The target was a transglutaminase domain-containing protein from Alphaproteobacteria.

Target sequence: MSIVAPSKVELERIAVDVRRFLEGIWPAWHKLRGRPLPDPLSIGTCQTSSLFLATVLQEYGFDARVEQGNDPAQDEGFFNDGRWHGHAWVVCGGWIVDVSADQFGCPPVNIEQENAARYRKGSEDTAFDVAKQQRHRLVNAALSEWSKNS

Starting nanobody, numbered sequentially: QVQLQESGGGLVQAGGSLRLSCTASGRTDEILRMGWFRQAPGKEREFVATVRFIIKITDYADSVKGRFTISRDNAKNTVYLQMNSLKPEDTAVYYCAARAFTYNDVRNEYGYWGQGTQVTVSS

Predicted structure:
């Protein structure tokens, strides 16, 4: 089984479907945190949404991975409005695919070349083990729901 | 952890049929895909068939297309490989494999394997 590099058009098609699906489940994720729904709903979801998107892309046979930058003081993450913000996104086939950058004024699905200057990855995920486990539980449940509706 | 157990192998004459089963246990709710691979003596392990759970696609090696069918029974955590029109060159040990959504998946492929079941096709 060979890994085939996706076209930008193909990535966009899948990411649009994923984004629409995520919009339906983000309220439940925010409710679990006991917080009011943010505007836009994508706020606070970048790591979990990116992990979900990367997993879906991997099942289509593409070489997708999550990248993130969590330390704005080290000029990592996403550059917006004169400063760096902690952020996570997907890299696949030489493209950045971001379904949560509308919090920064991007389109709901933002696709850029991997070397785009406003994305800068950090060196590692520093989240606590309990947070990583919760992320995996949320993504696993979302994958199950996705399979029912796709 | 996911554990896989194959069954259904055996000896069959050319032109005959066999049905292999693979039952998954453990953290089966995390399984993303299951598939079958085979290895004949002195050869490298080769892909046979896969079923992908979240996008509901099956795929087959060219050498078995039209003869083999992979299917899934969600309720039993089991996949089947129906092998029809068997040929002597199908003789091999057949392995069930699974990919699960886990932290330790270094390769984006199959991380769990069964012990294998022998299929022998006589002429």
């Amino acid at each position: 089984m060979s890994i085939v590099a996706p076209s930008k058009v193909e990535l966009e098609r899948i990411a649009v479907d994923v984004r629409r699906f995520l919009e339906g489940i983000w309220p439940a994720w925010h409710k679990l945190r006991g917080r009011p729904l943010p505007d836009p709903l994508s706020i606070g979801t970048c790591q979990t949404s990116s992990l979900f998107l990367a997993t879906v892309l991997q099942e289509y046979g593409f070489d997708a991975r999550v990248e993130q930058g969590n330390d704005p003081a080290q000029d990592e993450g996403f550059f917006n409005d004169g400063r760096w913000h902690g952020h996570a996104w997907v890299v696949c086939g030489g493209w950045i695919v971001d379904v949560s950058a509308d919090q920064f004024g991007c389109p709901p699905v933002n696709i850029e070349q991997e070397n785009a200057a406003r994305y800068r990855k950090g060196s590692e995920d520093t989240a606590f083990d309990v947070a990583k486990q919760q992320r995996h539980r949320l993504v696993n449940a979302a994958l199950s729901e996705w399979s029912k509706n796709s | 952890q996911v554990q896989l157990q194959e069954s259904g192998g055996g000896l069959v004459q050319a032109g005959g049929s066999l049905r292999l089963s693979c039952t998954a246990s453990g953290r089966t709710d995390e399984i993303l895909r299951m598939g079958w691979f085979r290895q004949a003596p002195g050869k490298e392990r080769e892909f046979v068939a896969t079923v992908r759970f979240i996008i509901k696609i099956t795929d087959y090696a060219d050498s078995v297309k039209g003869r083999f069918t992979i299917s899934r029974d969600n309720a039993k955590n089991t996949v089947y490989l129906q092998m029809n029109s068997l040929k002597p060159e199908d003789t091999a040990v057949y392995y069930c494999a699974a990919r699960a959504f886990t932290y330790n998946d270094v390769r984006n492929e199959y991380g769990y394997w069964g012990q294998g079941t022998q299929v022998t096709v006589s002429s």

All structures and binding effects described here were predicted by computation, not measured in a laboratory.

## Candidate 1

The p.Arg33Pro variant's affinity was estimated to be far lower than that of the baseline, the starting nanobody. Arg33 in CDR1 had formed a salt bridge with target Glu59, and the variant could not be placed reliably. Proline removed the charge and may also have distorted the backbone.

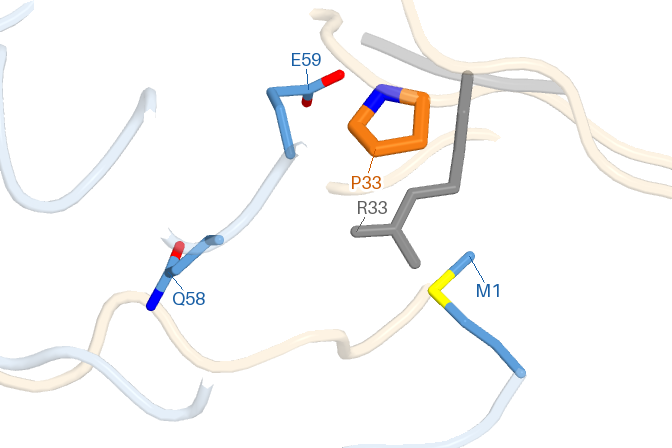
The p.Arg33Pro site, with the old side chain gray, the new one orange, and target Met1, Gln58 and Glu59 blue. Only one of the repeated predictions is pictured each time, with dashes for its possible hydrogen bonds; the text counts only contacts that most of the models share.

## Candidate 2

For p.Phe101Val with p.Tyr103Asp in CDR3, the prediction was much weaker binding. Phe101 had packed against target Leu51, Thr55, His136, Val139, Asn140 and Leu143, and Tyr103 against target Lys132. No dependable complex emerged. Valine may have underfilled that largely hydrophobic patch, although neither mutation was isolated.

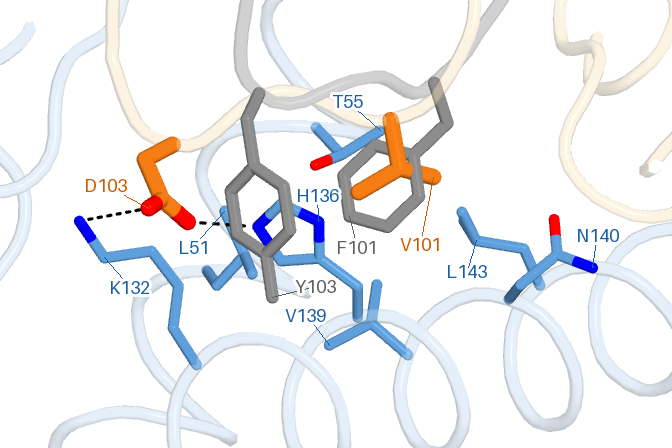
Mutations p.Phe101Val and p.Tyr103Asp near target Leu51, Lys132, His136 and Val139.

## Candidate 3

By prediction, p.Thr102Tyr left the nanobody binding far less tightly. Thr102 in CDR3 had only grazed target His136, yet the variant found no convincing position. So slight a contact did not explain the loss.

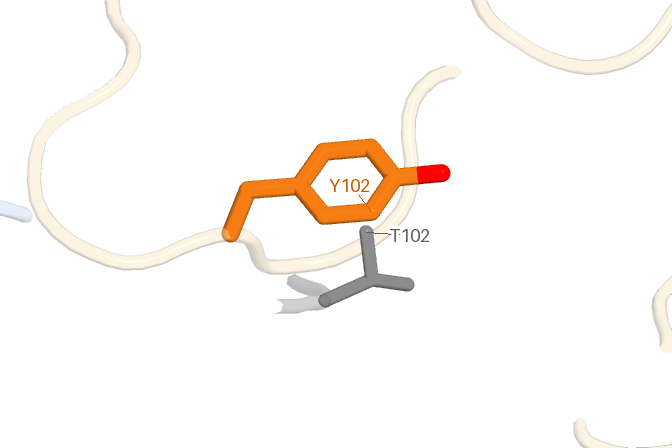
The p.Thr102Tyr site, with no target residue close enough to draw.

## Candidate 4

The computed effect of p.Glu30Met on binding was positive. Glu30 in CDR1 had scarcely reached target Asn140. Met30 hydrogen-bonded to it through the backbone and packed against target Leu143 and Ser144, a surface that probably suited a flexible, nonpolar side chain. Elsewhere, binder Ile54 shifted from target Ser147 to Trp146, and binder Arg99 lost its hydrogen bond to target Gln58. This candidate became the baseline.

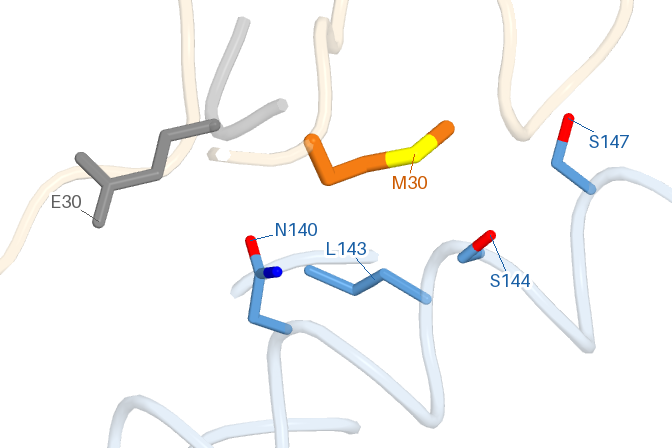
Mutation p.Glu30Met beside target Asn140, Leu143 and Ser144.

## Candidate 5

With p.Lys56Leu, p.Phe101Asp and p.Thr102Ile, affinity was estimated to be far below the baseline's. Lys56 in CDR2 had hydrogen-bonded to the backbone of target Ser147 and rested against Ser150. The variant gave no trustworthy complex. Putting a carboxylate in Phe101's hydrophobic site was a plausible cause, but the other mutations could have contributed.

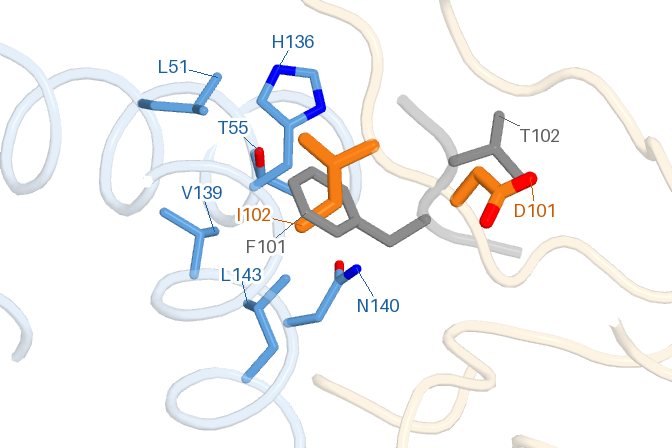
Mutations p.Phe101Asp and p.Thr102Ile near target Leu51, His136 and Leu143.

## Candidate 6

For p.Lys56Asn, p.Phe101Leu and p.Tyr103Pro together, the predicted verdict was far worse. Asn56 made no lasting contact, and Leu101 reached only target His136 and Val139. Pro103 kept target Gln133 but lost the tyrosine's contacts with Lys132 and His136. The interface thinned at all three positions, so no single mutation could be blamed.

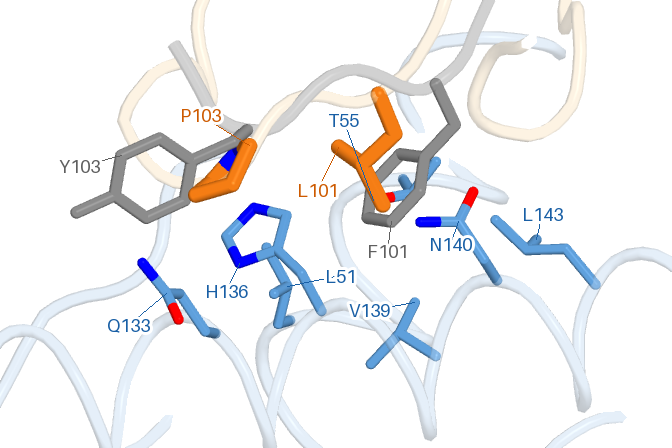
Mutations p.Phe101Leu and p.Tyr103Pro with target Gln133, His136 and Val139.

## Candidate 7

In the model, p.Tyr103Thr left the nanobody binding about as tightly. Thr103 still packed against target His136, but no longer against Lys132 or Gln133, and the backbone hydrogen bonds from binder positions 101 and 103 to His136 disappeared. The aromatic ring thus seemed dispensable, although the baseline kept it.

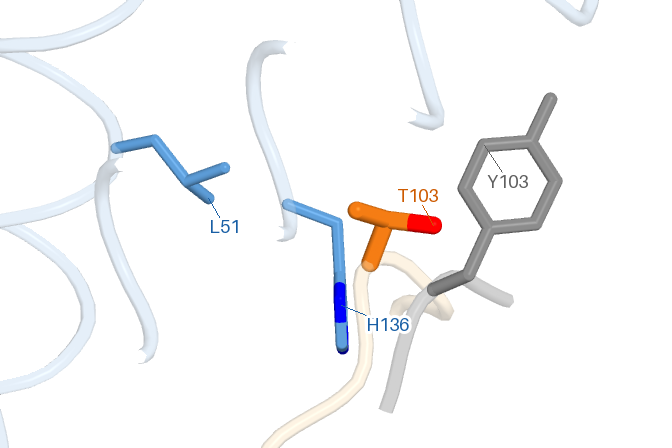
Mutation p.Tyr103Thr near target Leu51 and His136, with the old binder laid onto the new pose.

## Candidate 8

The predicted effect of p.Phe53Leu, p.Phe101Gly and p.Asn108Gln was strongly negative. Binder positions 53 and 108 made little or no contact before or after. Gly101, lacking a side chain, gave up the phenylalanine's packing and merely brushed target Asn140, making it the likeliest cause.

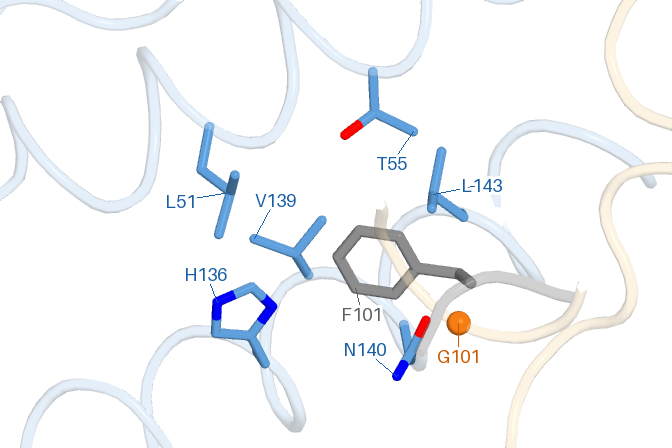
Mutation p.Phe101Gly facing target Leu51, Val139, Asn140 and Leu143.

## Candidate 9

The variant with p.Met30Glu and p.Phe101Leu had a lower estimated affinity than the baseline. Restoring Glu30 sacrificed packing on target Leu143 and Ser144. Leu101 held target His136, Val139 and Asn140 but missed Leu51, Thr55 and Leu143. Because the reversion undid an earlier gain, leucine's own cost remained uncertain.

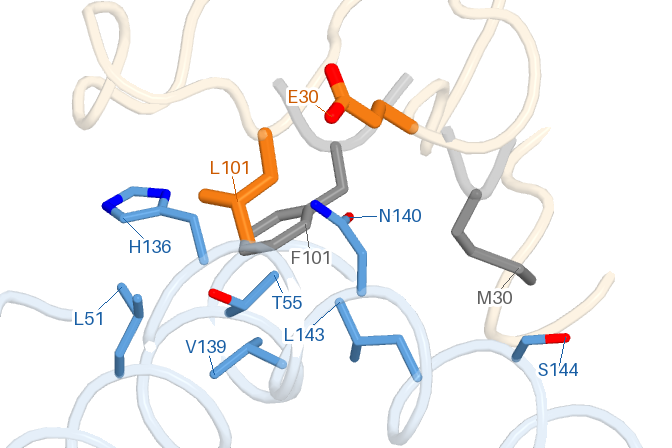
Mutations p.Phe101Leu and p.Met30Glu near target Val139, Asn140 and Leu143.

## Candidate 10

For p.Met30Thr, p.Lys56Asp and p.Tyr103Gly, the prediction was much poorer binding. No reliable arrangement was found. The mutations shortened the side chain against target Leu143, reversed the charge near target Ser147, and removed the ring beside target Lys132. Their effects could not be separated.

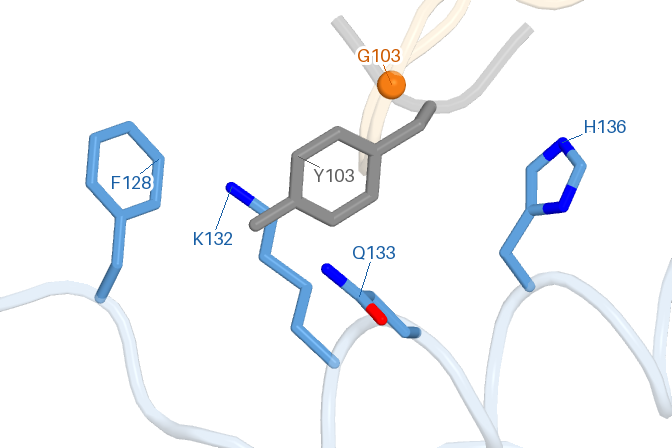
Mutation p.Tyr103Gly near target Lys132, Gln133 and His136, with the variant laid onto the earlier design's pose.

## Candidate 11

Together, p.Met30Asp and p.Phe101Leu were expected to leave the nanobody binding less tightly. Asp30 hydrogen-bonded to target Asn140 but did not reach Leu143 or Ser144, while Leu101 again covered only part of the phenylalanine's site. Polar contacts apparently did not make up for the lost packing.

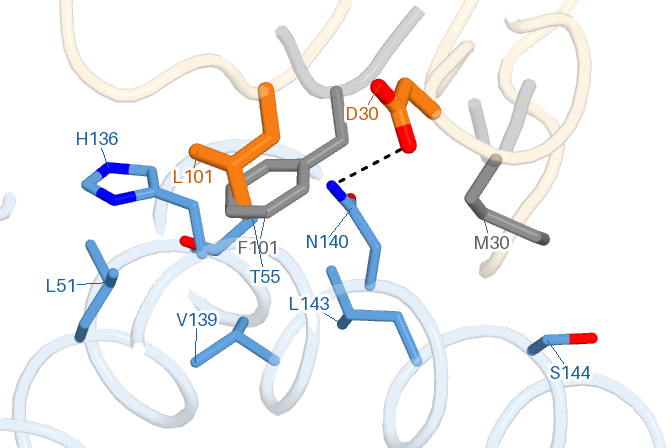
Mutations p.Phe101Leu and p.Met30Asp with target His136, Asn140 and Ser144.

## Candidate 12

The modelled effect of p.Ile55Tyr on binding was sharply negative. Ile55 in CDR2 had lain against target Glu59 and Tyr60, and the variant had no well-defined placement. The larger ring may not have fitted there.

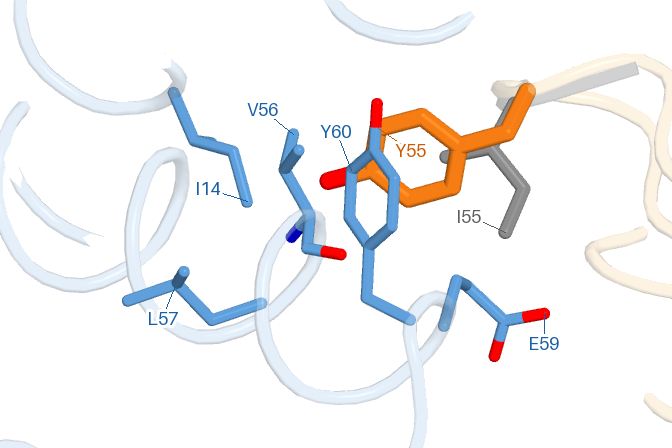
Mutation p.Ile55Tyr near target Val56, Glu59 and Tyr60, with the variant laid onto the earlier design's pose.

## Candidate 13

The p.Arg99Lys variant's affinity was estimated to be close to that of the baseline. Arg99 in CDR3 had formed a salt bridge with target Glu59, which lysine hardly touched. That bridge seemed to add little, perhaps because binder Arg33 already paired with the same glutamate. The baseline retained Arg99.

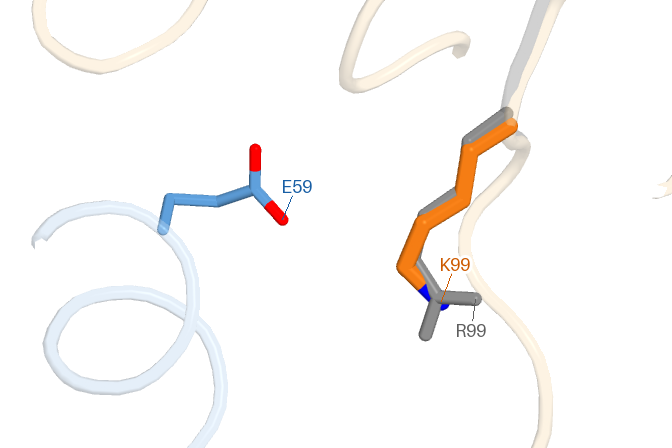
Mutation p.Arg99Lys beside target Glu59.

## Candidate 14

For p.Ile57Arg in CDR2 with p.Val106Tyr in CDR3, the predicted verdict was far better. Neither original residue had engaged the target consistently. Arg57 now hydrogen-bonded to the backbone of target Tyr60, while Tyr106 packed against target Leu51 and hydrogen-bonded to His136. Binder Arg52 also gained a salt bridge with target Glu59. The longer side chains probably widened the interface, though their separate shares were unknown. Both entered the baseline.

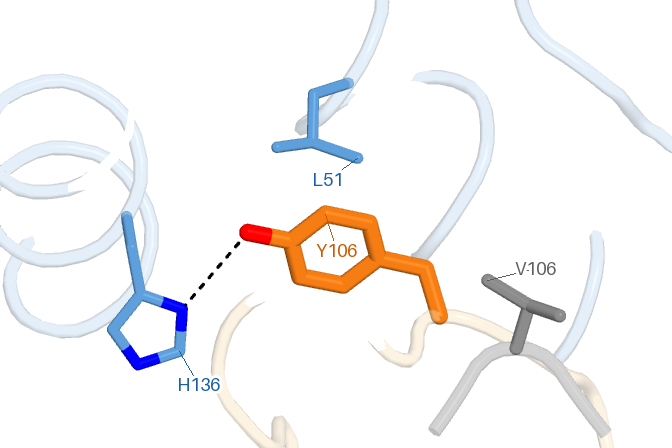
Mutation p.Val106Tyr with target Leu51 and His136.

## Candidate 15

By prediction, p.Arg52Gln left the nanobody binding less tightly. Gln52 in CDR2 kept the hydrogen bond to the backbone of target Glu59 but replaced the salt bridge with another hydrogen bond. Binder Phe47 and Asn108 also lost their packing on target Met1 and Gln58, respectively. Either kind of loss could have mattered.

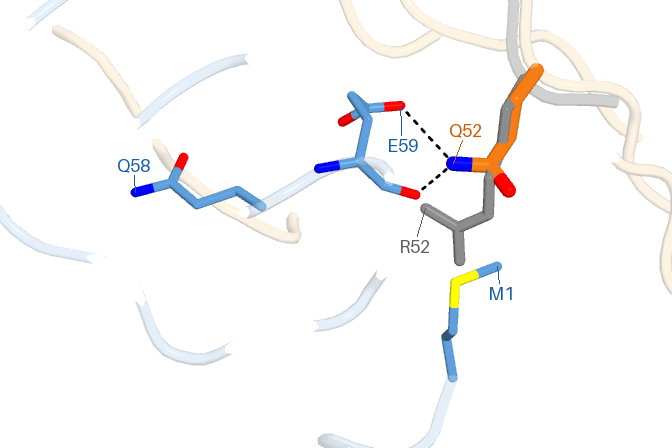
Mutation p.Arg52Gln near target Met1, Gln58 and Glu59.

## Candidate 16

The computed effect of p.Arg52Tyr, p.Tyr103Pro and p.Gly111Asn was positive. Tyr52 packed against target Glu59 in place of arginine's polar bonds, Pro103 retained only target His136, and Asn111 in CDR3 made no persistent contact. Binder Tyr106 gained a backbone hydrogen bond to target Gln58, while binder Lys56 and Arg99 lost polar contacts.

These changes did not readily explain the gain. Aromatic packing may have offered what glutamine could not, or proline may have stiffened CDR3. All three mutations joined the baseline.

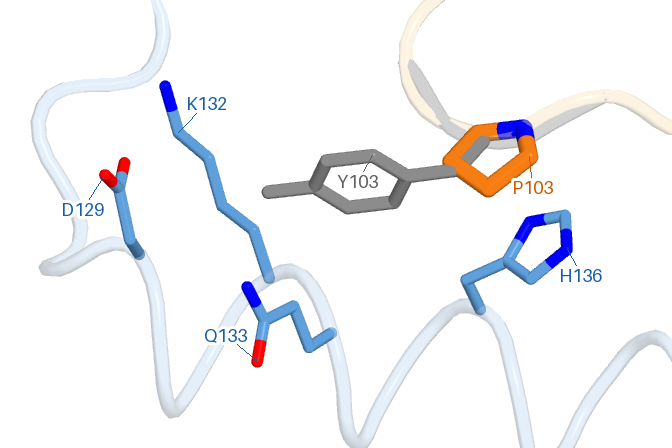
Mutation p.Tyr103Pro near target Asp129, Lys132, Gln133 and His136.

## Candidate 17

The p.Asn104Asp variant's affinity was estimated to be lower than that of the baseline. Asp104 in CDR3 turned a glancing contact with target Lys132 into a salt bridge. However, binder Phe101 lost its backbone hydrogen bond to target His136, and binder Arg33 and Lys56 lost packing. Charged groups must shed water to pair, and the new bridge may have yielded too little to offset those losses.

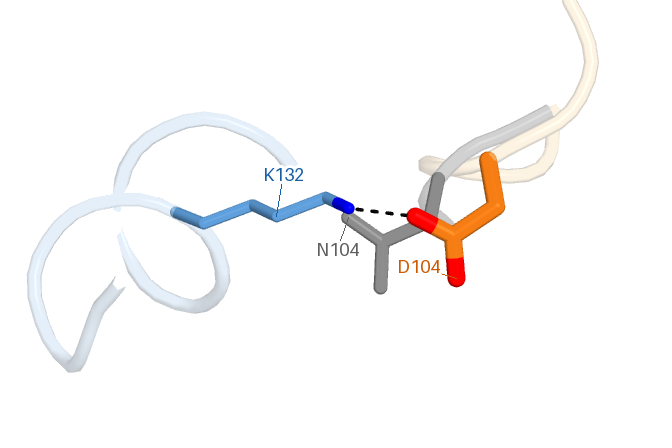
Mutation p.Asn104Asp beside target Lys132.

## The resulting design

Candidate 16 was the best overall and was predicted to bind far better than the starting nanobody, with a confidently modelled interface. It carried p.Glu30Met, p.Arg52Tyr, p.Ile57Arg, p.Tyr103Pro, p.Val106Tyr and p.Gly111Asn.

Final sequence: QVQLQESGGGLVQAGGSLRLSCTASGRTDMILRMGWFRQAPGKEREFVATVYFIIKRTDYADSVKGRFTISRDNAKNTVYLQMNSLKPEDTAVYYCAARAFTPNDYRNEYNYWGQGTQVTVSS

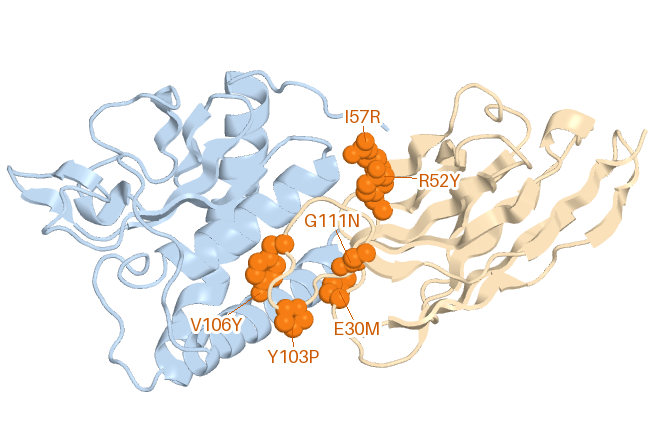
The final complex, with the target pale blue, the binder pale orange, and side chains that differ from the start as orange spheres.

The predictions favored broad packing against the target's helices. Binder Phe101 covered the patch around target Leu51, Val139 and Leu143, and methionine outperformed glutamate at binder position 30. Long side chains able to hydrogen-bond, Arg57 and Tyr106, extended the binder's reach as a pair. Around target Glu59 and Tyr60, the favored binder had a positive Arg33, a compact hydrophobic Ile55, and arginine or, with its accompanying mutations, tyrosine at position 52. Binder positions 99 and 103 were more forgiving.

The predictions disfavored proline at binder position 33, tyrosine at 55 or 102, glutamine at 52 and, despite its salt bridge, aspartate at 104. Every candidate that replaced Phe101 also fared worse, although each carried other mutations.